Substitutions in a minibinder against a fungal phosphatidylethanolamine-binding protein

The target is a phosphatidylethanolamine-binding protein from Mucoromycota, possibly a single domain of it. The site considered here combines strands, loops and a helical stretch near the N-terminus, and presents a mix of nonpolar, polar and charged side chains.

Target sequence: MPLVTSDQAIESALRSDGIIPDIIDSIHQTTLLDVSFGDGKDVTLGNTLAVSETQHTPRVTFMSENPSDKYTLIMTDPDAPSRNEPRMREYRHWIVTNLSGSSPTEFAPSNLSQGTELTSYMGPAPPRGTGPHRYVFLLYKQSHGTNVDTLQQSLSSDRPGFRAKQFSSHGQLELVGANYFFAENK

Starting binder, 69 residues: MSKEEIKKIMFIIFELFLMYAEAIKHNLNPDEFFKELLKDIDEDEKKLYKKLYKKIKEMFEKNRKRRKR

Modelled complex:
Amino acid sequence: MPLVTSDQAIESALRSDGIIPDIIDSIHQTTLLDVSFGDGKDVTLGNTLAVSETQHTPRVTFMSENPSDKYTLIMTDPDAPSRNEPRMREYRHWIVTNLSGSSPTEFAPSNLSQGTELTSYMGPAPPRGTGPHRYVFLLYKQSHGTNVDTLQQSLSSDRPGFRAKQFSSHGQLELVGANYFFAENK
Amino acid sequence: MSKEEIKKIMFIIFELFLMYAEAIKHNLNPDEFFKELLKDIDEDEKKLYKKLYKKIKEMFEKNRKRRKR
């Protein structure tokens, strides 16, 4: 069985499940983005997790080449209220800025409490009978021009109608990682 | 450690994580994929790959153990 390596493997998965182009146009220069809800419930590029297993803030781990770099993490659902009729695309579930990554030698989770939470964590809540929803994590490296107050002001008070691509462009955020899972309320 | 060495280690860890995650996603044994990967690795680098793979495997196993309480 051939091994799947590099940025091309992640991009292929995102295209296969329509995250490209539904949420982002492309992804390059990726870093590992590990997301775990505990108890073996890890996010692994399109696996299925139960709604009940994902209601608490996950542990997030990613490596940073430069220890002074800061990152923004977004969790978004493009399939609200359903993938077939996504009238509320996208539904923002979580946004945390000013996160630090781990060094390659530690594999230490990011300290989420030291970040700035612009949108508090809301676990998956897909309406019953709407099929699987994609719950997508996007990791962005912040630039010198990134201003948290400006990012916060660009957000509506409500979670529907979010556009991760527009938000990241406005904040001069560089997409460097992605991961996702499916959840469904049958 | 130089910046180039850091980048090399990050690429290897990234490749091993993707391989491990893909195997788990399909209910396959990641150790078998790793053995195949090692056949293409220069002898002087195999020790590094084995060390990093052990870390990746421990990371996945550690996450599972915290859920068994």
């Amino acid at each position: 069985m051939p091994l799947v390596t590099s940025d091309q493997a992640i991009e292929s998965a995102l295209r296969s499940d329509g995250i490209i182009p539904d949420i982002i146009d492309s992804i390059h220069q990726t870093t590992l983005l590990d997301v775990s809800f505990g108890d073996g419930k890890d996010v692994t590029l399109g696996n299925t997790l139960a709604v009940s297993e994902t209601q608490h803030t996950p542990r997030v781990t990613f490596m940073s080449e430069n220890p002074s770099d800061k990152y923004t993490l977004i969790m978004t659902d493009p399939d609200a209220p359903s993938r077939n009729e996504p009238r509320m695309r996208e539904y923002r579930h979580w946004i945390v800025t000013n996160l630090s990554g781990s060094s390659p030698t530690e594999f230490a989770p990011s300290n989420l409490s030291q970040g700035t939470e612009l949108t508090s964590y809301m676990g998956p809540a897909p309406p019953r009978g709407t099929g699987p929803h994609r719950y997508v994590f996007l990791l962005y490296k912040q630039s010198h021009g990134t201003n948290v107050d400006t990012l916060q002001q660009s957000l509506s008070s409500d979670r529907p109608g979010f556009r991760a691509k527009q938000f990241s462009s406005h904040g001069q955020l560089e997409l460097v990682g992605a991961n996702y899972f499916f959840a469904e309320n049958k | 450690m130089s910046k180039e060495e850091i980048k090399k280690i990050m690429f290897i860890i990234f490749e091993l994580f993707l391989m491990y995650a893909e195997a788990i996603k399909h209910n396959l044994n990641p150790d078998e994929f790793f053995k195949e990967l090692l056949k293409d690795i220069d002898e002087d680098e195999k020790k590094l790959y084995k060390k990093l793979y052990k870390k990746i495997k421990e990371m996945f196993e550690k996450n599972r153990k915290r859920r068994k309480r």

All structures and binding outcomes here are computed, not measured. Each variant is made from, and compared with, the best design so far.

Variant 1. R67K exchanges one basic residue for another in the binder's C-terminal loop. The starting design has no reliable pose, so R67 has no assignable partners. Predicted binding is essentially unchanged. The variant also lacks a reliable pose, and the starting design is kept.

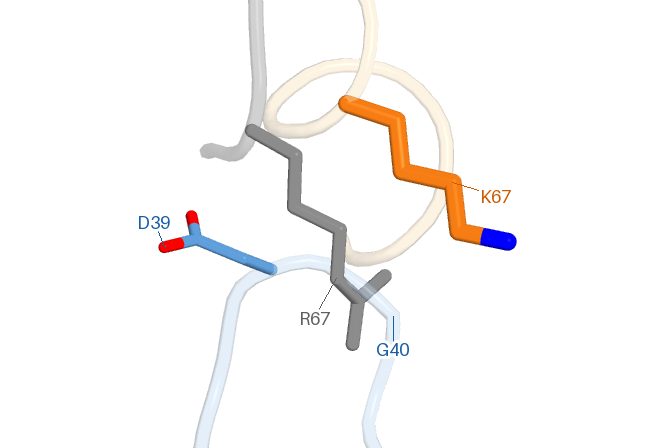
R67K near target D39 and G40, with the old binder laid onto the new pose; the old side chain is gray, the new one orange and target residues blue. Throughout, dashed lines are the polar contacts of just the one model drawn; a bond that most other predictions lack is treated as absent in the text.

Variant 2. F17H in helix 1 is paired with R66L in the C-terminal loop, both at positions without established contacts. The modelled interaction gets much stronger, and both substitutions are carried forward. A defined pose appears: H17 lies against target L32 and D34 and hydrogen-bonds to D34, which phenylalanine's side chain cannot do. L66 rests on target G38 and R59 and forms a backbone hydrogen bond with D39. Removing a positive charge beside target R59 may also help, but the two effects cannot be separated.

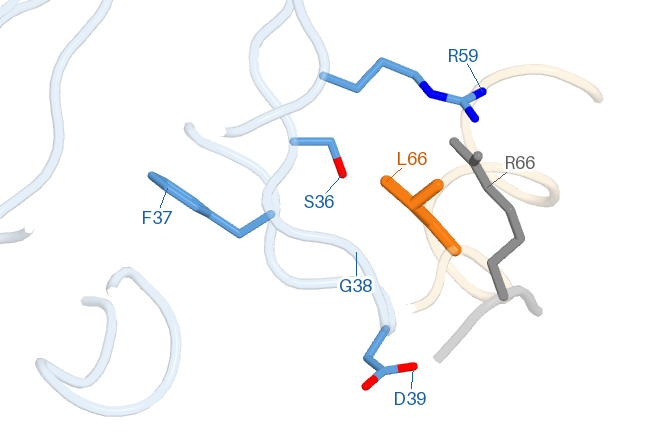
R66L with target S36, F37, G38, D39 and R59.

Variant 3. F60Y adds a hydroxyl to a helix 3 ring that contacts target D42. The substitution is predicted to weaken binding greatly and is dropped. The pose is no longer reliable. The hydroxyl may be hard to accommodate, although the contacts do not establish a cause.

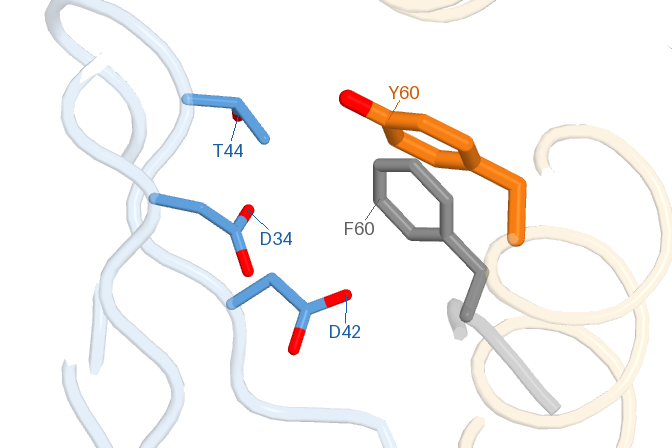
F60Y with target D34, D42 and T44.

Variant 4. K25F and K68H replace two lysines. K25, in helix 1, hydrogen-bonds to the backbone of target T44 and L45, while K68, in the terminal loop, touches target H56. The pair is far inferior by the score and is discarded. No dependable pose remains. Phenylalanine cannot supply the lysine's hydrogen bonds, a plausible cause, though K68H may contribute.

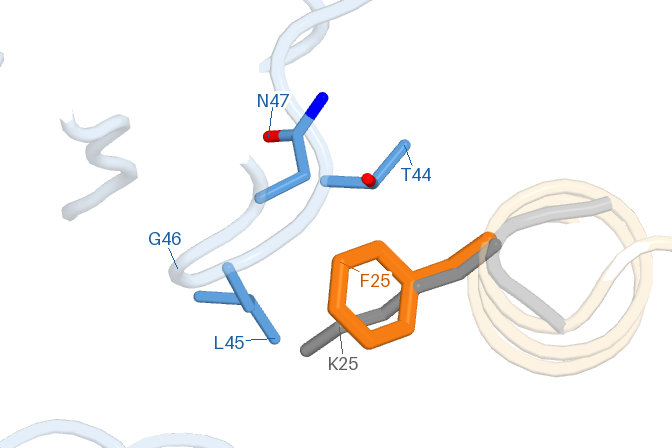
K25F with target T44, L45, G46 and N47, the variant laid onto the earlier design's pose.

Variant 5. N63Y alters a helix 3 residue that hydrogen-bonds to target D34, touches S36 and forms backbone hydrogen bonds with D39 and G40. Affinity is expected to fall sharply, so N63 stays. The model loses its defined pose, perhaps because the large ring cannot reproduce the compact amide's hydrogen-bonding geometry.

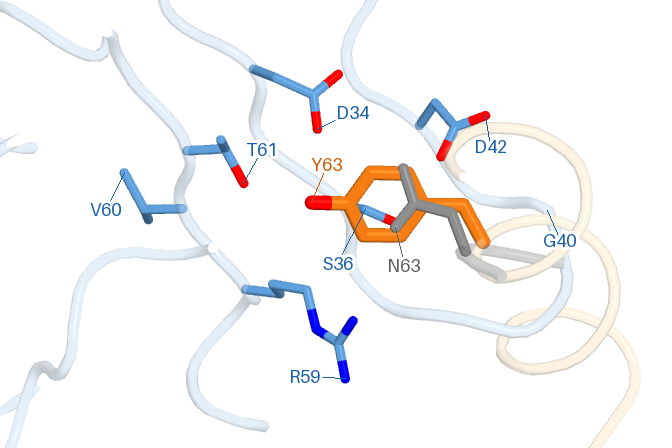
N63Y with target D34, S36, G40, D42, R59, V60 and T61, the variant laid onto the earlier design's pose.

Variant 6. E36K and L37M fall in helix 2, where neither original residue makes lasting contact with the target. Together they are predicted to strengthen binding, and both are retained. The new residues also stay off the interface. Binder K25 now leans on target T44 instead of hydrogen-bonding to its backbone, and binder K7 loses a salt bridge to target E65. These shifts do not explain the gain, which may arise indirectly from charge or helix packing.

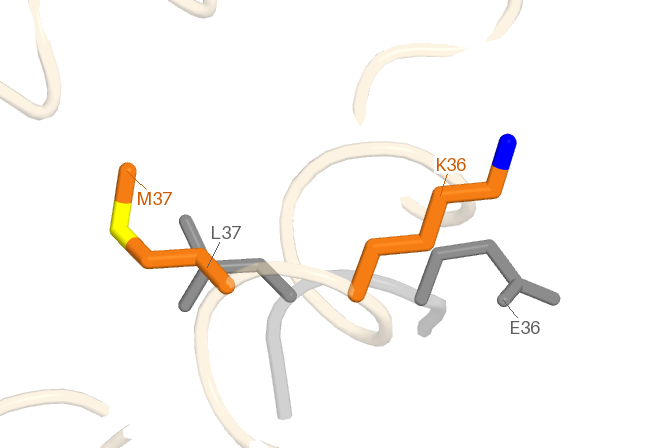
L37M and E36K, with no target residue close enough to be drawn.

Variant 7. M59R is combined with K68H. M59, in helix 3, lies against target D34 and T61, and K68 touches target H56. The modelled interaction gets weaker, and neither substitution is kept. The new arginine forms a salt bridge with target D34, hydrogen-bonds to T61 and contacts F107. However, H68 has no steady partner, and binder K25 leaves target T44. The cost of partly burying a charge may outweigh the new bonds, but M59R is not tested alone.

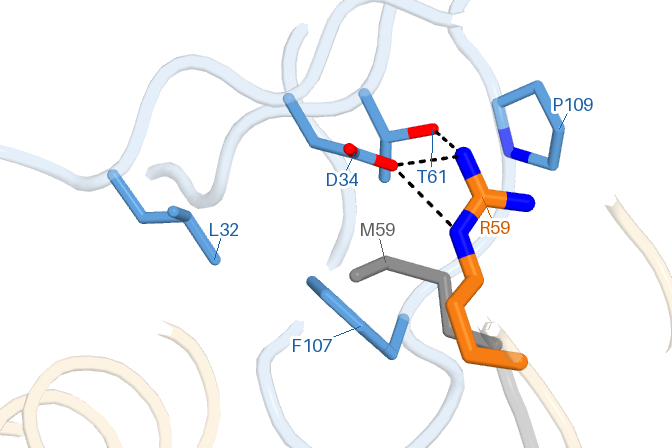
M59R with target L32, D34, T61, F107 and P109.

Variant 8. F14L shrinks a helix 1 side chain that contacts target S6, I10, T30, T31 and L32. This is expected to enhance affinity greatly, and the variant becomes the best design so far. L14 touches target S6, I10, Q29 and L32. Elsewhere, binder M10 reaches target T31, binder L18 reaches target I10, and binder M59 reaches target L32. The smaller, still nonpolar side chain probably lets the surrounding residues seat more closely.

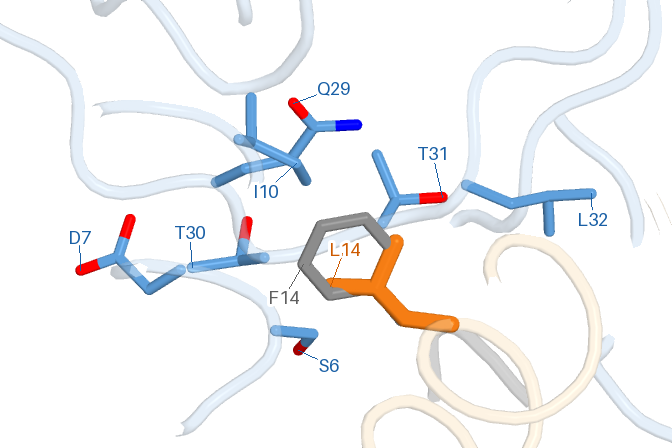
F14L with target S6, D7, I10, Q29, T30, T31 and L32.

Variant 9. L14T puts a shorter, polar residue in place of the leucine touching target S6, I10, Q29 and L32. The result is inferior by the score, so leucine remains. T14 hydrogen-bonds to the backbone of target L32 but gives up the leucine's packing. Binder M59 shifts from target L32 to F107, and binder R64 loses a backbone hydrogen bond to target D39. The new polar contact seems a poor replacement for nonpolar filling.

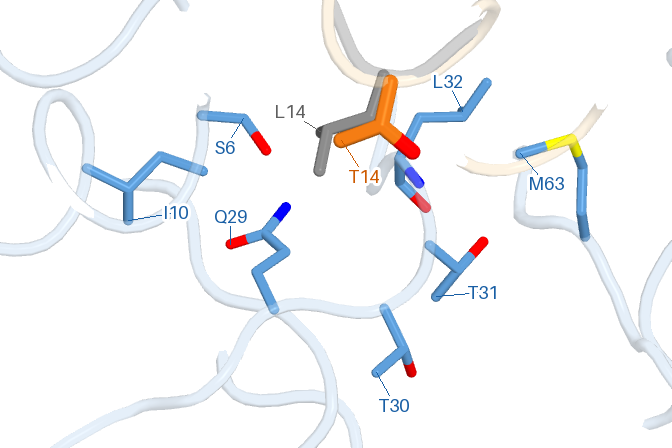
L14T with target S6, I10, Q29, T30, T31, L32 and M63.

Variant 10. L14F restores the ring in place of the same leucine, while I24V shortens a helix 1 residue resting on target T44. Predicted binding weakens greatly, and both are set aside. F14 resumes its earlier contacts, and V24 has no steady partner. Binder M10, I13 and A21 lose touch with target T31, L32 and T44, respectively. Variant 8 suggests that phenylalanine is responsible for much of the decline; valine's share is unknown.

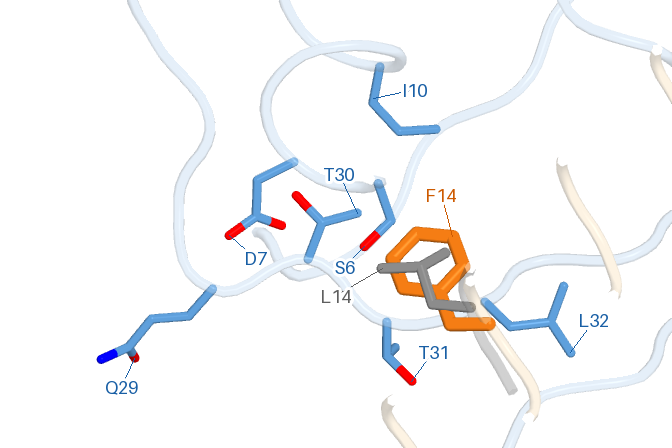
L14F with target S6, D7, I10, Q29, T30, T31 and L32.

Variant 11. A21M lengthens a helix 1 residue that touches target T44. The modelled interaction gets stronger, and the substitution is carried forward. M21 has the same partner, so the gain probably reflects a flexible nonpolar chain covering that surface more fully than a methyl group can.

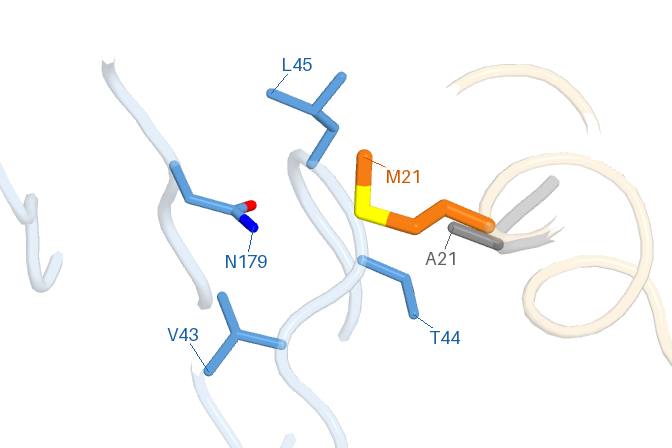
A21M with target V43, T44, L45 and N179.

Variant 12. M59F replaces the helix 3 methionine that now spans target L32, D34, T61 and F107. It is expected to reduce affinity and is not adopted. F59 keeps these partners except L32. Binder L14 also loses target I10, and binder F60 loses target D42. A rigid ring may fit this uneven surface less well than methionine, displacing other parts of the interface.

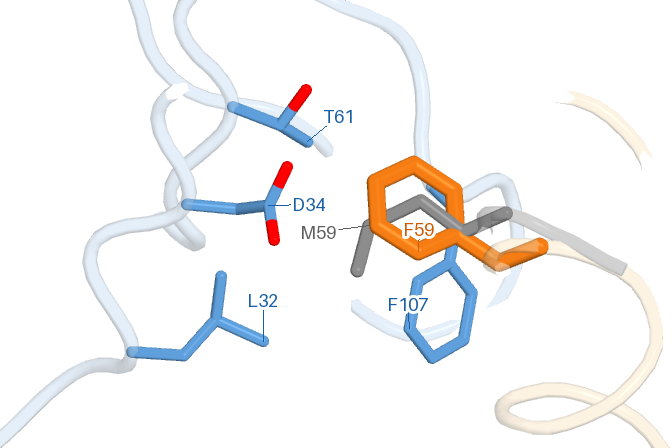
M59F with target L32, D34, T61 and F107.

Variant 13. N63D makes acidic the residue that hydrogen-bonds to target D34 and touches S36. The variant is inferior by the score, and asparagine is kept. D63 forms a salt bridge with target R59 but loses both original contacts. Binder L66 leaves target R59, and binder L14 leaves target I10. A carboxylate cannot normally donate a hydrogen bond to D34 and probably repels it.

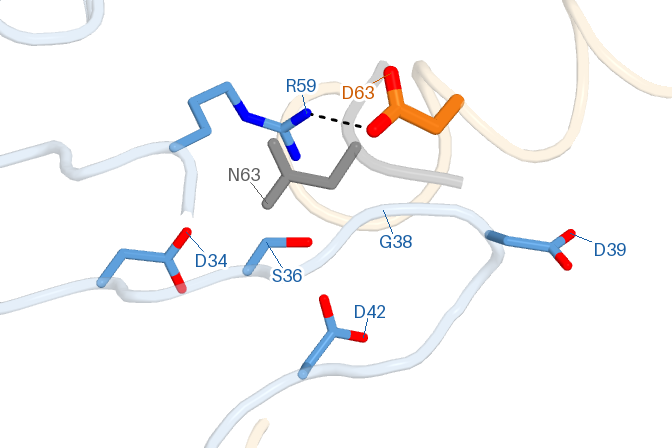
N63D with target D34, S36, G38, D39, D42 and R59.

Variant 14. L14H is paired with R64M. L14 at this stage contacts target I10 and Q29, while R64, in helix 3, only grazes target D39 and G40. The pair is predicted to weaken binding greatly and is discarded. H14 touches target S6, I10, T30 and T31, with hydrogen bonds to S6 and T30, and M64 settles against D39 and G40. Meanwhile, binder I13 loses target L32 and P104, and binder K55 loses target F107. A ring at position 14 may again disturb nearby packing, although R64M could share the responsibility.

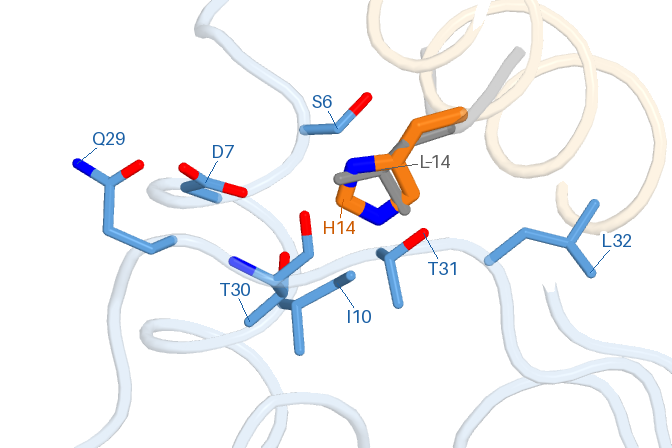
L14H with target S6, D7, I10, Q29, T30, T31 and L32.

Variant 15. N63K introduces a long, basic side chain at the position contacting target D34 and S36. The modelled interaction gets weaker, so N63 is retained. K63 forms salt bridges with target D34 and D42 and still touches S36, but binder L14 loses target I10 and binder M59 loses target L32. Taken with the tyrosine and aspartate results, this suggests that a short, neutral hydrogen-bond donor fits better than bulk or either charge.

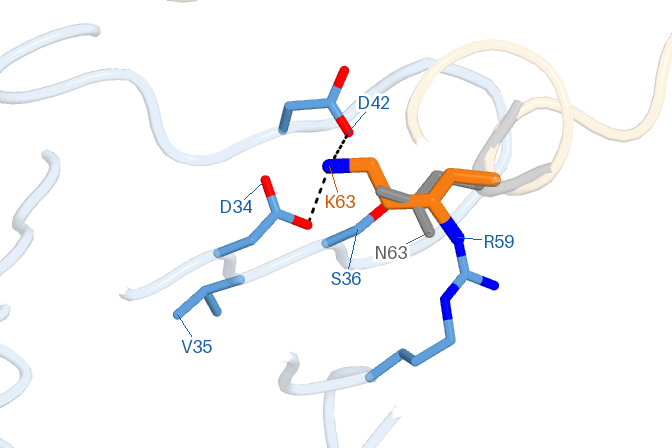
N63K with target D34, V35, S36, D42 and R59.

The best design overall is variant 11, which carries F14L, F17H, A21M, E36K, L37M and R66L. It is far superior to the starting design by the score, and its interface is predicted with confidence.

Final sequence: MSKEEIKKIMFIILELHLMYMEAIKHNLNPDEFFKKMLKDIDEDEKKLYKKLYKKIKEMFEKNRKLRKR

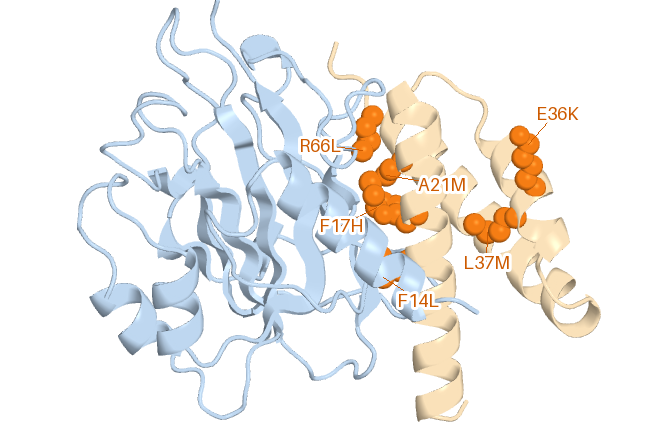
The final complex, with the target pale blue, the binder pale orange and side chains that differ from the start as orange spheres.

The predictions favor an interface carried by binder helices 1 and 3. Nonpolar binder residues I9, M10, I13 and M59 together cover target L32, M63, P104 and F107, though only position 59 is varied among them. Position 14 does best with a medium-sized aliphatic side chain near target I10 and Q29, and position 59 with flexible methionine. Binder M21 and I24 cover target T44, with methionine preferred to alanine at 21, and F60 is preferred to tyrosine beside target D42.

The favored polar contacts are hydrogen bonds from binder H17 and N63 to target D34, and from binder K25 to the backbone of target L45. Binder L66 extends the interface to target G38 and R59. Support for H17, K25 and L66 comes only from paired substitutions.

The models argue against rings at binder positions 14, 59 and 63, a small polar residue at 14, and either charge at 63. On this surface, added salt bridges or hydrogen bonds are not predicted to help when they come at the expense of packing around target I10 and L32.